Engineer: The target is a bacteriocin immunity protein from Bacillota.

Target sequence: MDKKLTFKELVELVNKICNPKLSDEEVREYIEILEDNVPHPAPSDLLFGNKENLSPEEVVDIALEYEEEK

Starting minibinder sequence: SSAVFRRRFDKLSDKGKVNFKAAKYAYDKIAEKNPGLSPKEVVQIILERAKNASSESKRAFEKLVEALAESSKDPRTRRDLEEMVEIIKALQ

The two are predicted to dock like this:
Amino acid sequence: MDKKLTFKELVELVNKICNPKLSDEEVREYIEILEDNVPHPAPSDLLFGNKENLSPEEVVDIALEYEEEK
Amino acid sequence: SSAVFRRRFDKLSDKGKVNFKAAKYAYDKIAEKNPGLSPKEVVQIILERAKNASSESKRAFEKLVEALAESSKDPRTRRDLEEMVEIIKALQ
């Protein structure tokens, strides 16, 4: 089994996803890689709520630190 | 098909474009994993997840749902999605 992406690599991935010029195929590819490397079940949801103070690093922090509620 | 989506997408800000594509990914993924859900039900799931999103994000989602409605061949599905557009507008 291959290794997981590092924090730095995940931040780079989120930066790529935040490119408005991505094709649908690129968006799907990059988000699927993100999903495979974080415990968050739907990390693309963090992109919807990316308010002005949510940096790529903050998205990755939340995605990695995710725990089921309750 | 793609013209309906592109026409709306092209008018969004850069951030809105990212949000639109992320929402479209989420829609396609949920529909794939849950083939028994109607388009309205898929939209409702995403809206629940994004209820605290910014108005800019909600507007991008609104435009995605408008495109889904216009591309729908089933009049019932189109009506349901148009109702969801109005709900999303009210939440902004």

Analyst: All structures and binding effects here are predicted by computation, not measured.

Engineer: The first step is K21L on the binder. How does it fare?

Analyst: It ranks far lower than the starting design, which remains the parent, the best design so far. Binder K21 forms a salt bridge with target D24, hydrogen-bonds to the backbone of target L22 and rests against target V27. With leucine, the binder has no reliable placement, probably because a hydrocarbon side chain can make neither polar link.

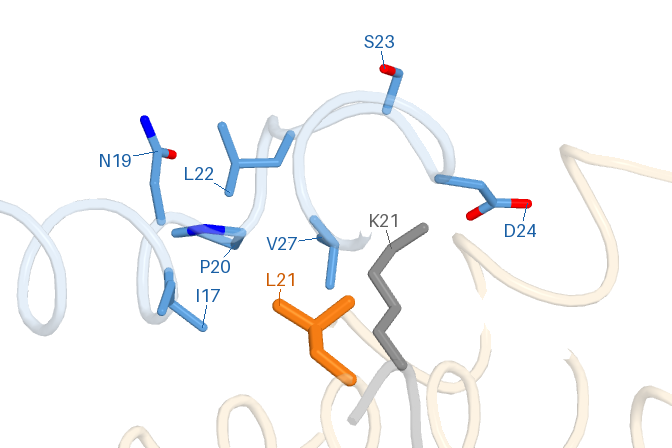
K21L near target L22, D24 and V27, with the old side chain gray, the new one orange and target residues blue. The close-ups each come from a single predicted structure, whose polar contacts are dashed; only those that persist from model to model count as bonds in the text.

Engineer: What about S57Y, in binder helix 4?

Analyst: That ranks lower. The serine lies against target F48 and hydrogen-bonds to its backbone, while tyrosine keeps only the packing. Target F48 also gains binder V18 as a partner and loses binder A23, suggesting that the bulky ring disturbs the local fit.

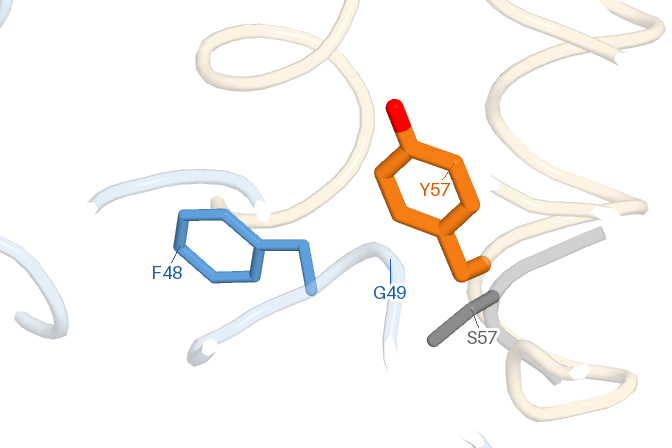
S57Y beside target F48 and G49.

Engineer: And D14P, in binder helix 2?

Analyst: It underperforms the parent in silico. The aspartate sits against target P20, which the proline only grazes. Binder V18 loses its contact with that residue too, although binder K21 picks one up, along with a hydrogen bond to the backbone of target N19. Proline may change how the helix meets this target loop.

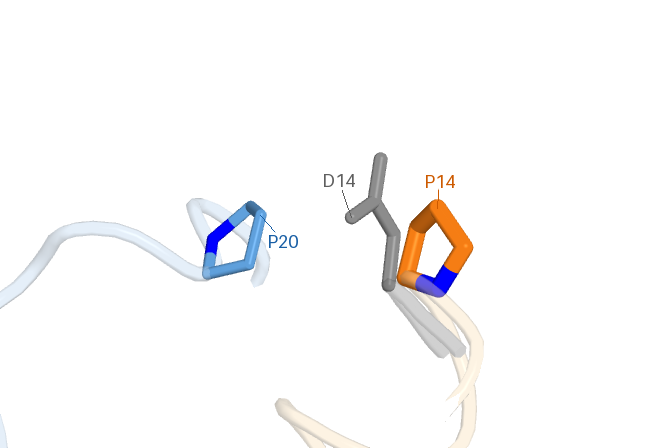
D14P next to target P20.

Engineer: What does I46A do in binder helix 3?

Analyst: The design ranks far lower. Isoleucine leans on target F48, whereas alanine makes no consistent contact with the target. A hydrogen bond appears between binder K15 and target N53, but apparently cannot make up for the lost hydrophobic packing.

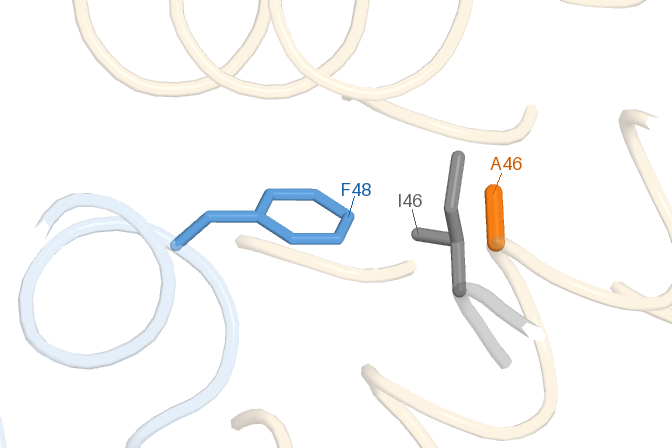
I46A with target F48.

Engineer: How does A22L, in helix 2, compare?

Analyst: It ranks higher and becomes the parent. Both alanine and leucine contact target L47 and F48. Since the partners are the same, the likely gain is that a larger nonpolar side chain fills the space against them more fully.

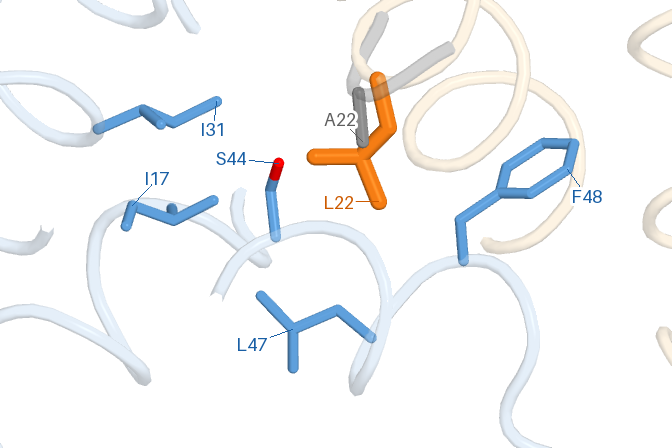
A22L among target I17, I31, L47 and F48.

Engineer: What happens with Y25M/A50K, in helices 2 and 3?

Analyst: The pair ranks far below the new parent. Binder Y25 lies along target R28 and I31 and hydrogen-bonds to target E35, while binder A50 meets target F48. After the substitutions, no dependable complex is predicted. Losing the tyrosine or putting a charge beside the phenylalanine could each be responsible.

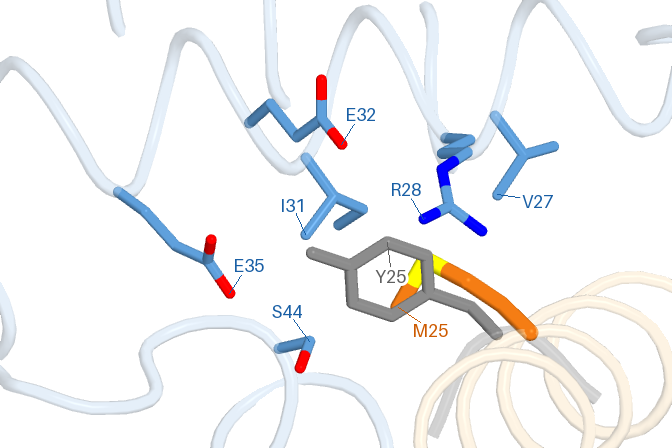
Y25M facing target R28, I31 and E35.

Engineer: And A53W/S57W, in a binder loop and helix 4?

Analyst: They underperform by a wide margin in silico. Binder A53 touches target G49, and tryptophan there also reaches target D45 and F48. Binder W57 still meets target F48 but lacks serine's hydrogen bond, and binder A50 loses its contact with that residue. Two large rings may crowd this region, though their effects cannot be separated.

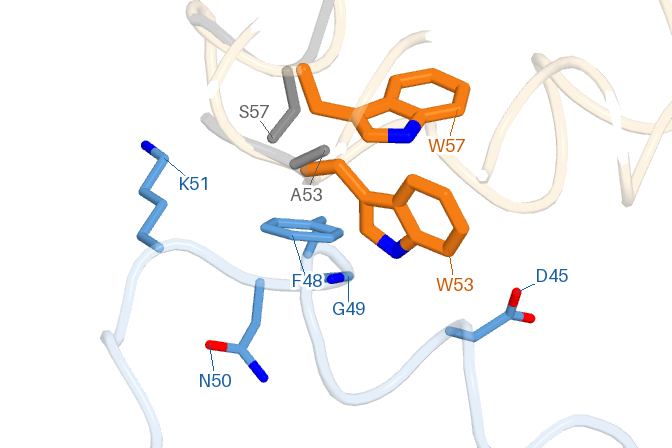
A53W/S57W around target D45, F48 and G49.

Engineer: What comes of S54P, in the same loop?

Analyst: It ranks about level and is not kept. Serine only brushes target K51, while proline settles against target G49 and K51. The closer contact brings no clear predicted benefit.

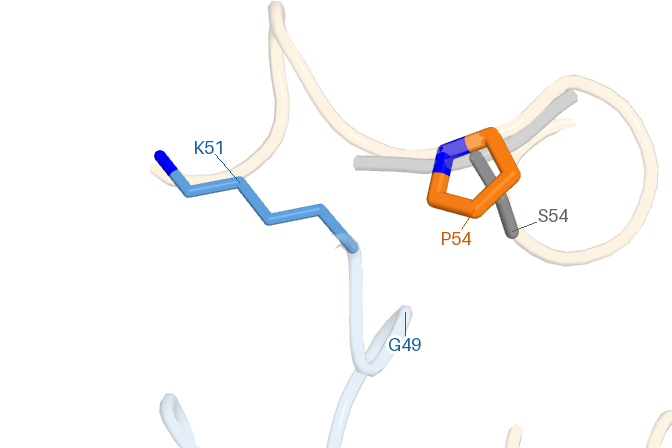
S54P near target G49 and K51.

Engineer: How about V18W/N52Q, in helix 2 and that loop?

Analyst: That design ranks far lower. Binder V18 fits against target C18 and P20, and binder N52 skims target G49 and K51. With both replaced, the binder's position becomes uncertain. Tryptophan may be too large for the valine's site, but neither substitution appears alone.

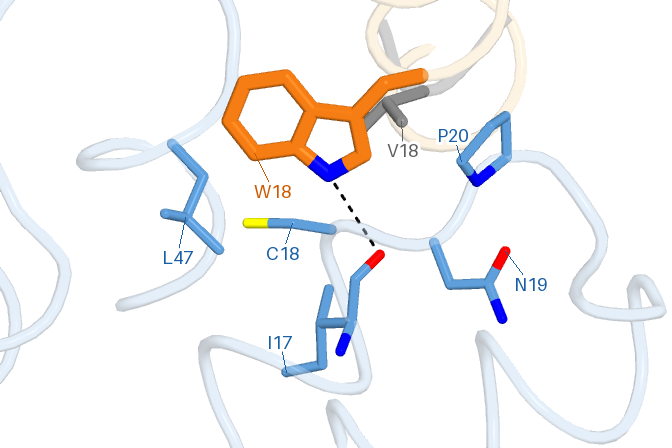
V18W beside target C18, P20 and L47.

Engineer: What does Y25G do on its own?

Analyst: It underperforms heavily in silico. Glycine has no side chain to cover target R28 and I31 or bond to target E35, and no convincing bound arrangement emerges. It may also loosen the helix. Together with Y25M/A50K, this suggests that the tyrosine is an anchor.

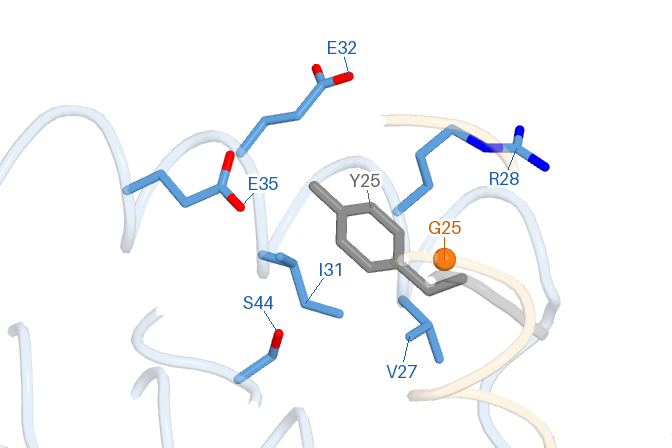
Y25G opposite target R28, I31 and E35.

Engineer: And F9M/K15G, in helices 1 and 2?

Analyst: The ranking is essentially unchanged, so the parent stays. Binder F9 has a glancing contact with target P20, and binder K15 hydrogen-bonds to target N53. Neither replacement holds a lasting contact, so both interactions look dispensable.

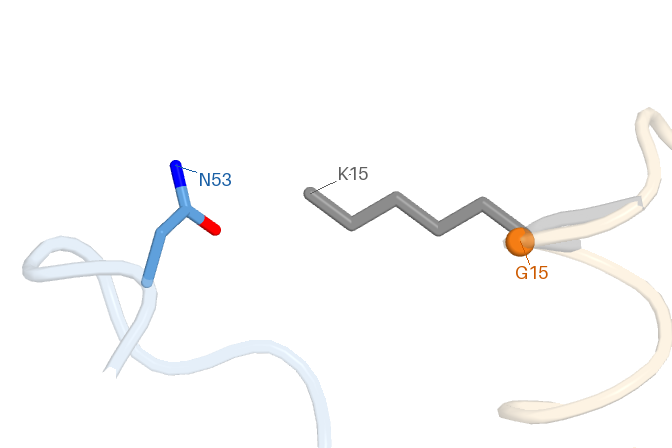
K15G near target N53.

Engineer: What about K15Q alone?

Analyst: It roughly ties with the parent and is set aside. Glutamine also gives up the hydrogen bond to target N53 without finding another partner, further evidence that this bond contributes little.

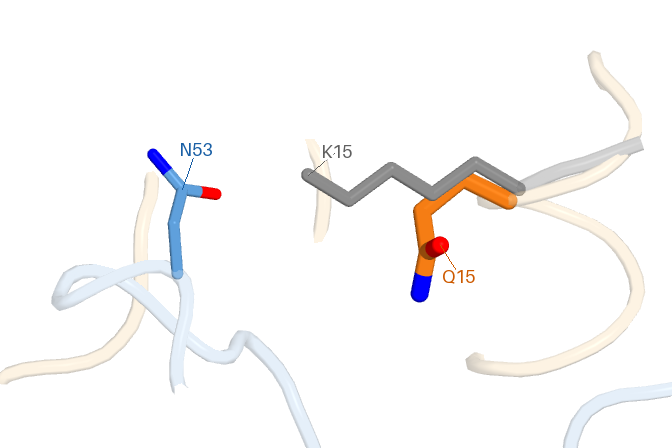
K15Q with target N53.

Engineer: How does A50M fare in helix 3?

Analyst: It ranks about the same and is not carried forward. Methionine contacts target F48 as alanine does, while binder S57 loses its packing there. The position evidently accepts a longer nonpolar side chain, so lysine's length alone is unlikely to explain the Y25M/A50K result.

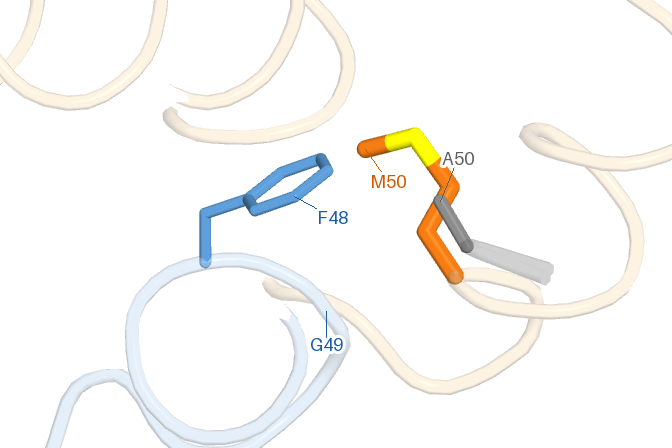
A50M beside target F48 and G49.

Engineer: And N19E, in binder helix 2?

Analyst: This one ranks lower. Glutamate keeps asparagine's contact with target F48 and adds a hydrogen bond to the backbone of target G49, while binder S57 stops packing against the phenylalanine. The cost of placing a charge beside a hydrophobic patch may outweigh the new bond.

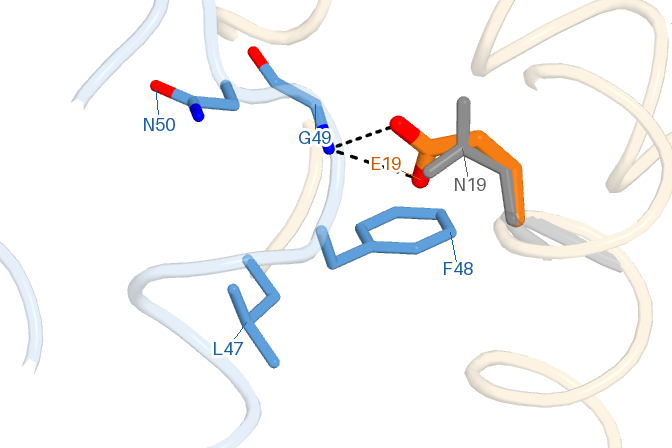
N19E near target L47, F48 and G49.

Engineer: What is the effect of E32W/S54D, in helix 2 and the loop?

Analyst: The combination underperforms in silico. Binder E32 forms a salt bridge with target R28, whereas tryptophan finds no stable partner. Binder K29 switches its salt bridge from target E32 to target E35 and escapes the like charge of target R28. Binder D54, like the serine, makes only light contact with the target. The lost bridge to target R28 is a plausible cause, but it is not isolated.

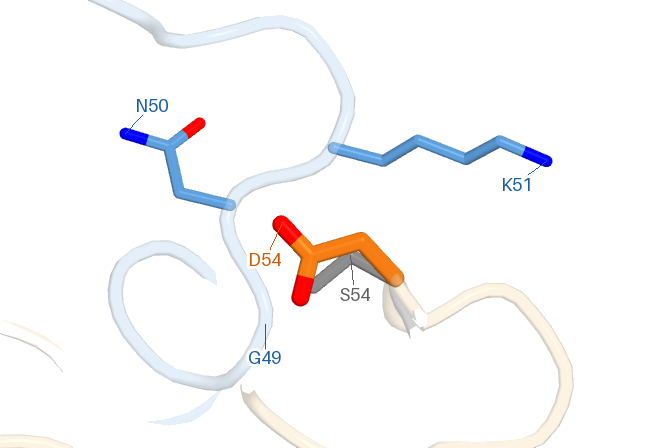
S54D alongside target G49, N50 and K51.

Engineer: How about K24Y/K29V, both in helix 2?

Analyst: They rank below the parent. Tyrosine stays against target D24 but loses lysine's salt bridge to it. Valine removes a positive charge near target R28, which it scarcely reaches, but also the salt bridge to target E32. The lost charge pairs probably matter more than the relieved repulsion.

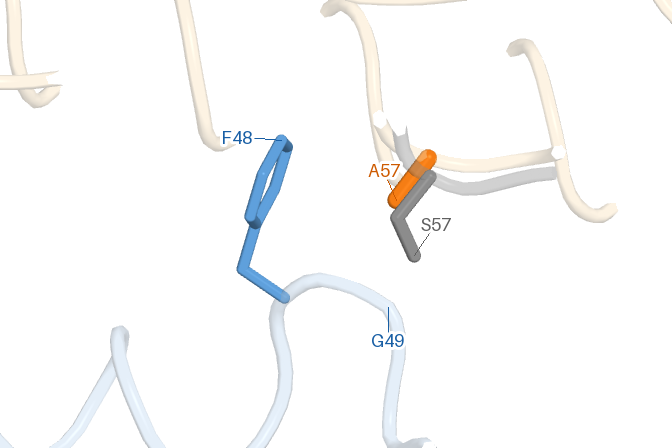
S57A beside target F48 and G49.

Engineer: That comparison is for K24Y/K29V. What about S57A in helix 4, the step just before it, from the same parent?

Analyst: S57A ranks about level. Alanine keeps serine's packing against target F48 but loses the hydrogen bond to its backbone, and binder A53 loses contact with target G49. The bond therefore seems optional, which points to bulk as the problem with S57Y. Neither S57A nor K24Y/K29V is carried forward.

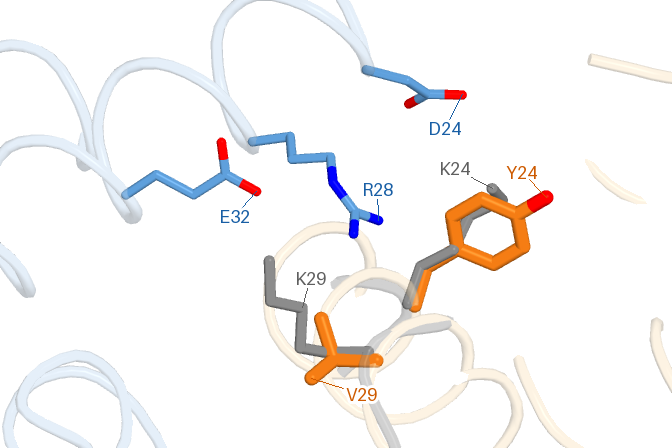
K24Y/K29V facing target D24, R28 and E32.

Engineer: What happens with F9Y/K29M, in helices 1 and 2?

Analyst: The design ranks lower. Tyrosine turns a faint contact with target P20 into a hydrogen bond to its backbone. Methionine only grazes target R28 and cannot keep the salt bridge to target E32. Both designs that replace binder K29 underperform, which hints that the lysine is useful, though each carries a second substitution.

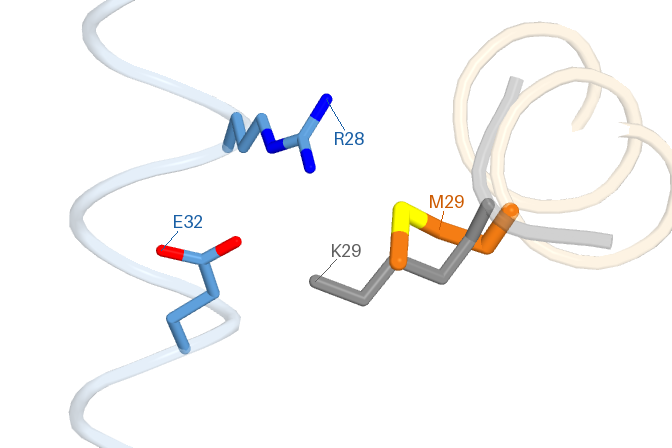
K29M near target R28 and E32.

Engineer: And N19M/A23L, in helix 2?

Analyst: It outperforms the parent in silico and replaces it. Methionine reaches target L47 as well as target F48, and leucine keeps alanine's contact with the latter. Backbone-to-backbone hydrogen bonds form from binder N52 to target K51 and from binder S54 to target N50, while binder L22 and S57 no longer pack against target F48. Fuller nonpolar coverage and a better-seated loop may explain the gain, but neither substitution can be credited alone.

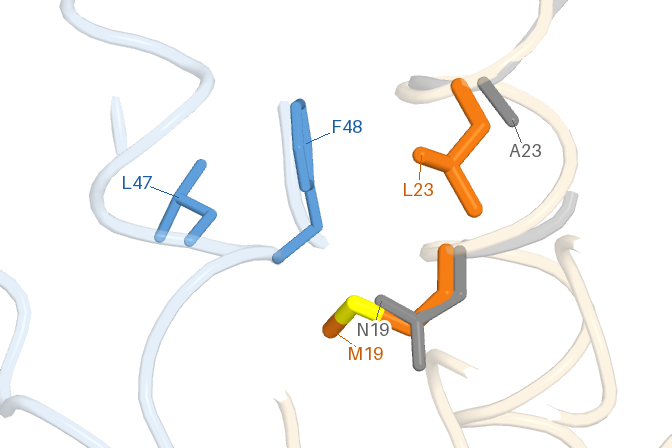
N19M/A23L against target L47 and F48.

Engineer: Which design is best overall?

Analyst: The one carrying N19M/A22L/A23L, which ranks far higher than the start and has a confidently predicted interface.

Final sequence: SSAVFRRRFDKLSDKGKVMFKLLKYAYDKIAEKNPGLSPKEVVQIILERAKNASSESKRAFEKLVEALAESSKDPRTRRDLEEMVEIIKALQ

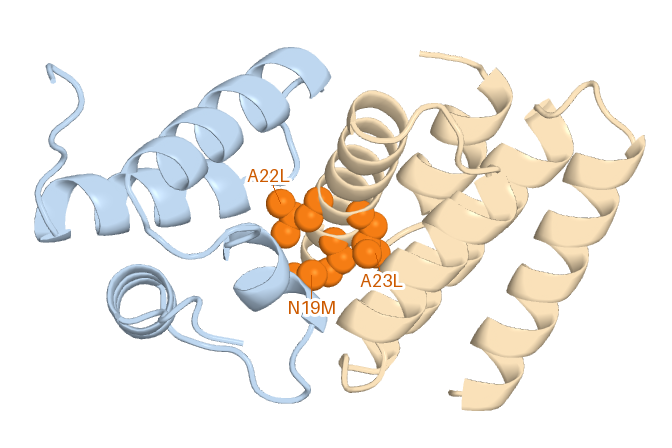
The whole final complex, with the target pale blue, the binder pale orange and the N19M/A22L/A23L side chains as orange spheres.

Engineer: So what does this target want from a binder?

Analyst: The predictions favor covering target L47 and F48 with medium-sized nonpolar side chains, here binder M19, L22 and L23. They also favor keeping binder I46, although it makes no direct target contact in the final model.

Around that patch, they favor binder K21 paired with target D24, and binder Y25 lying over target R28 and I31 while hydrogen-bonding to target E35. Paired substitutions give weaker support for a compact V18 on the binder and for salt bridges from binder K24, K29 and E32 to target D24, E32 and R28, respectively.

Binder position 57 does best with something small, such as serine or alanine, while positions 15, 50 and 54 tolerate some change. The predictions argue against proline at binder position 14, a negative charge at 19 and large aromatic rings at 57. Added contacts alone do not ensure a higher rank, so each side chain should suit the size and charge of its site.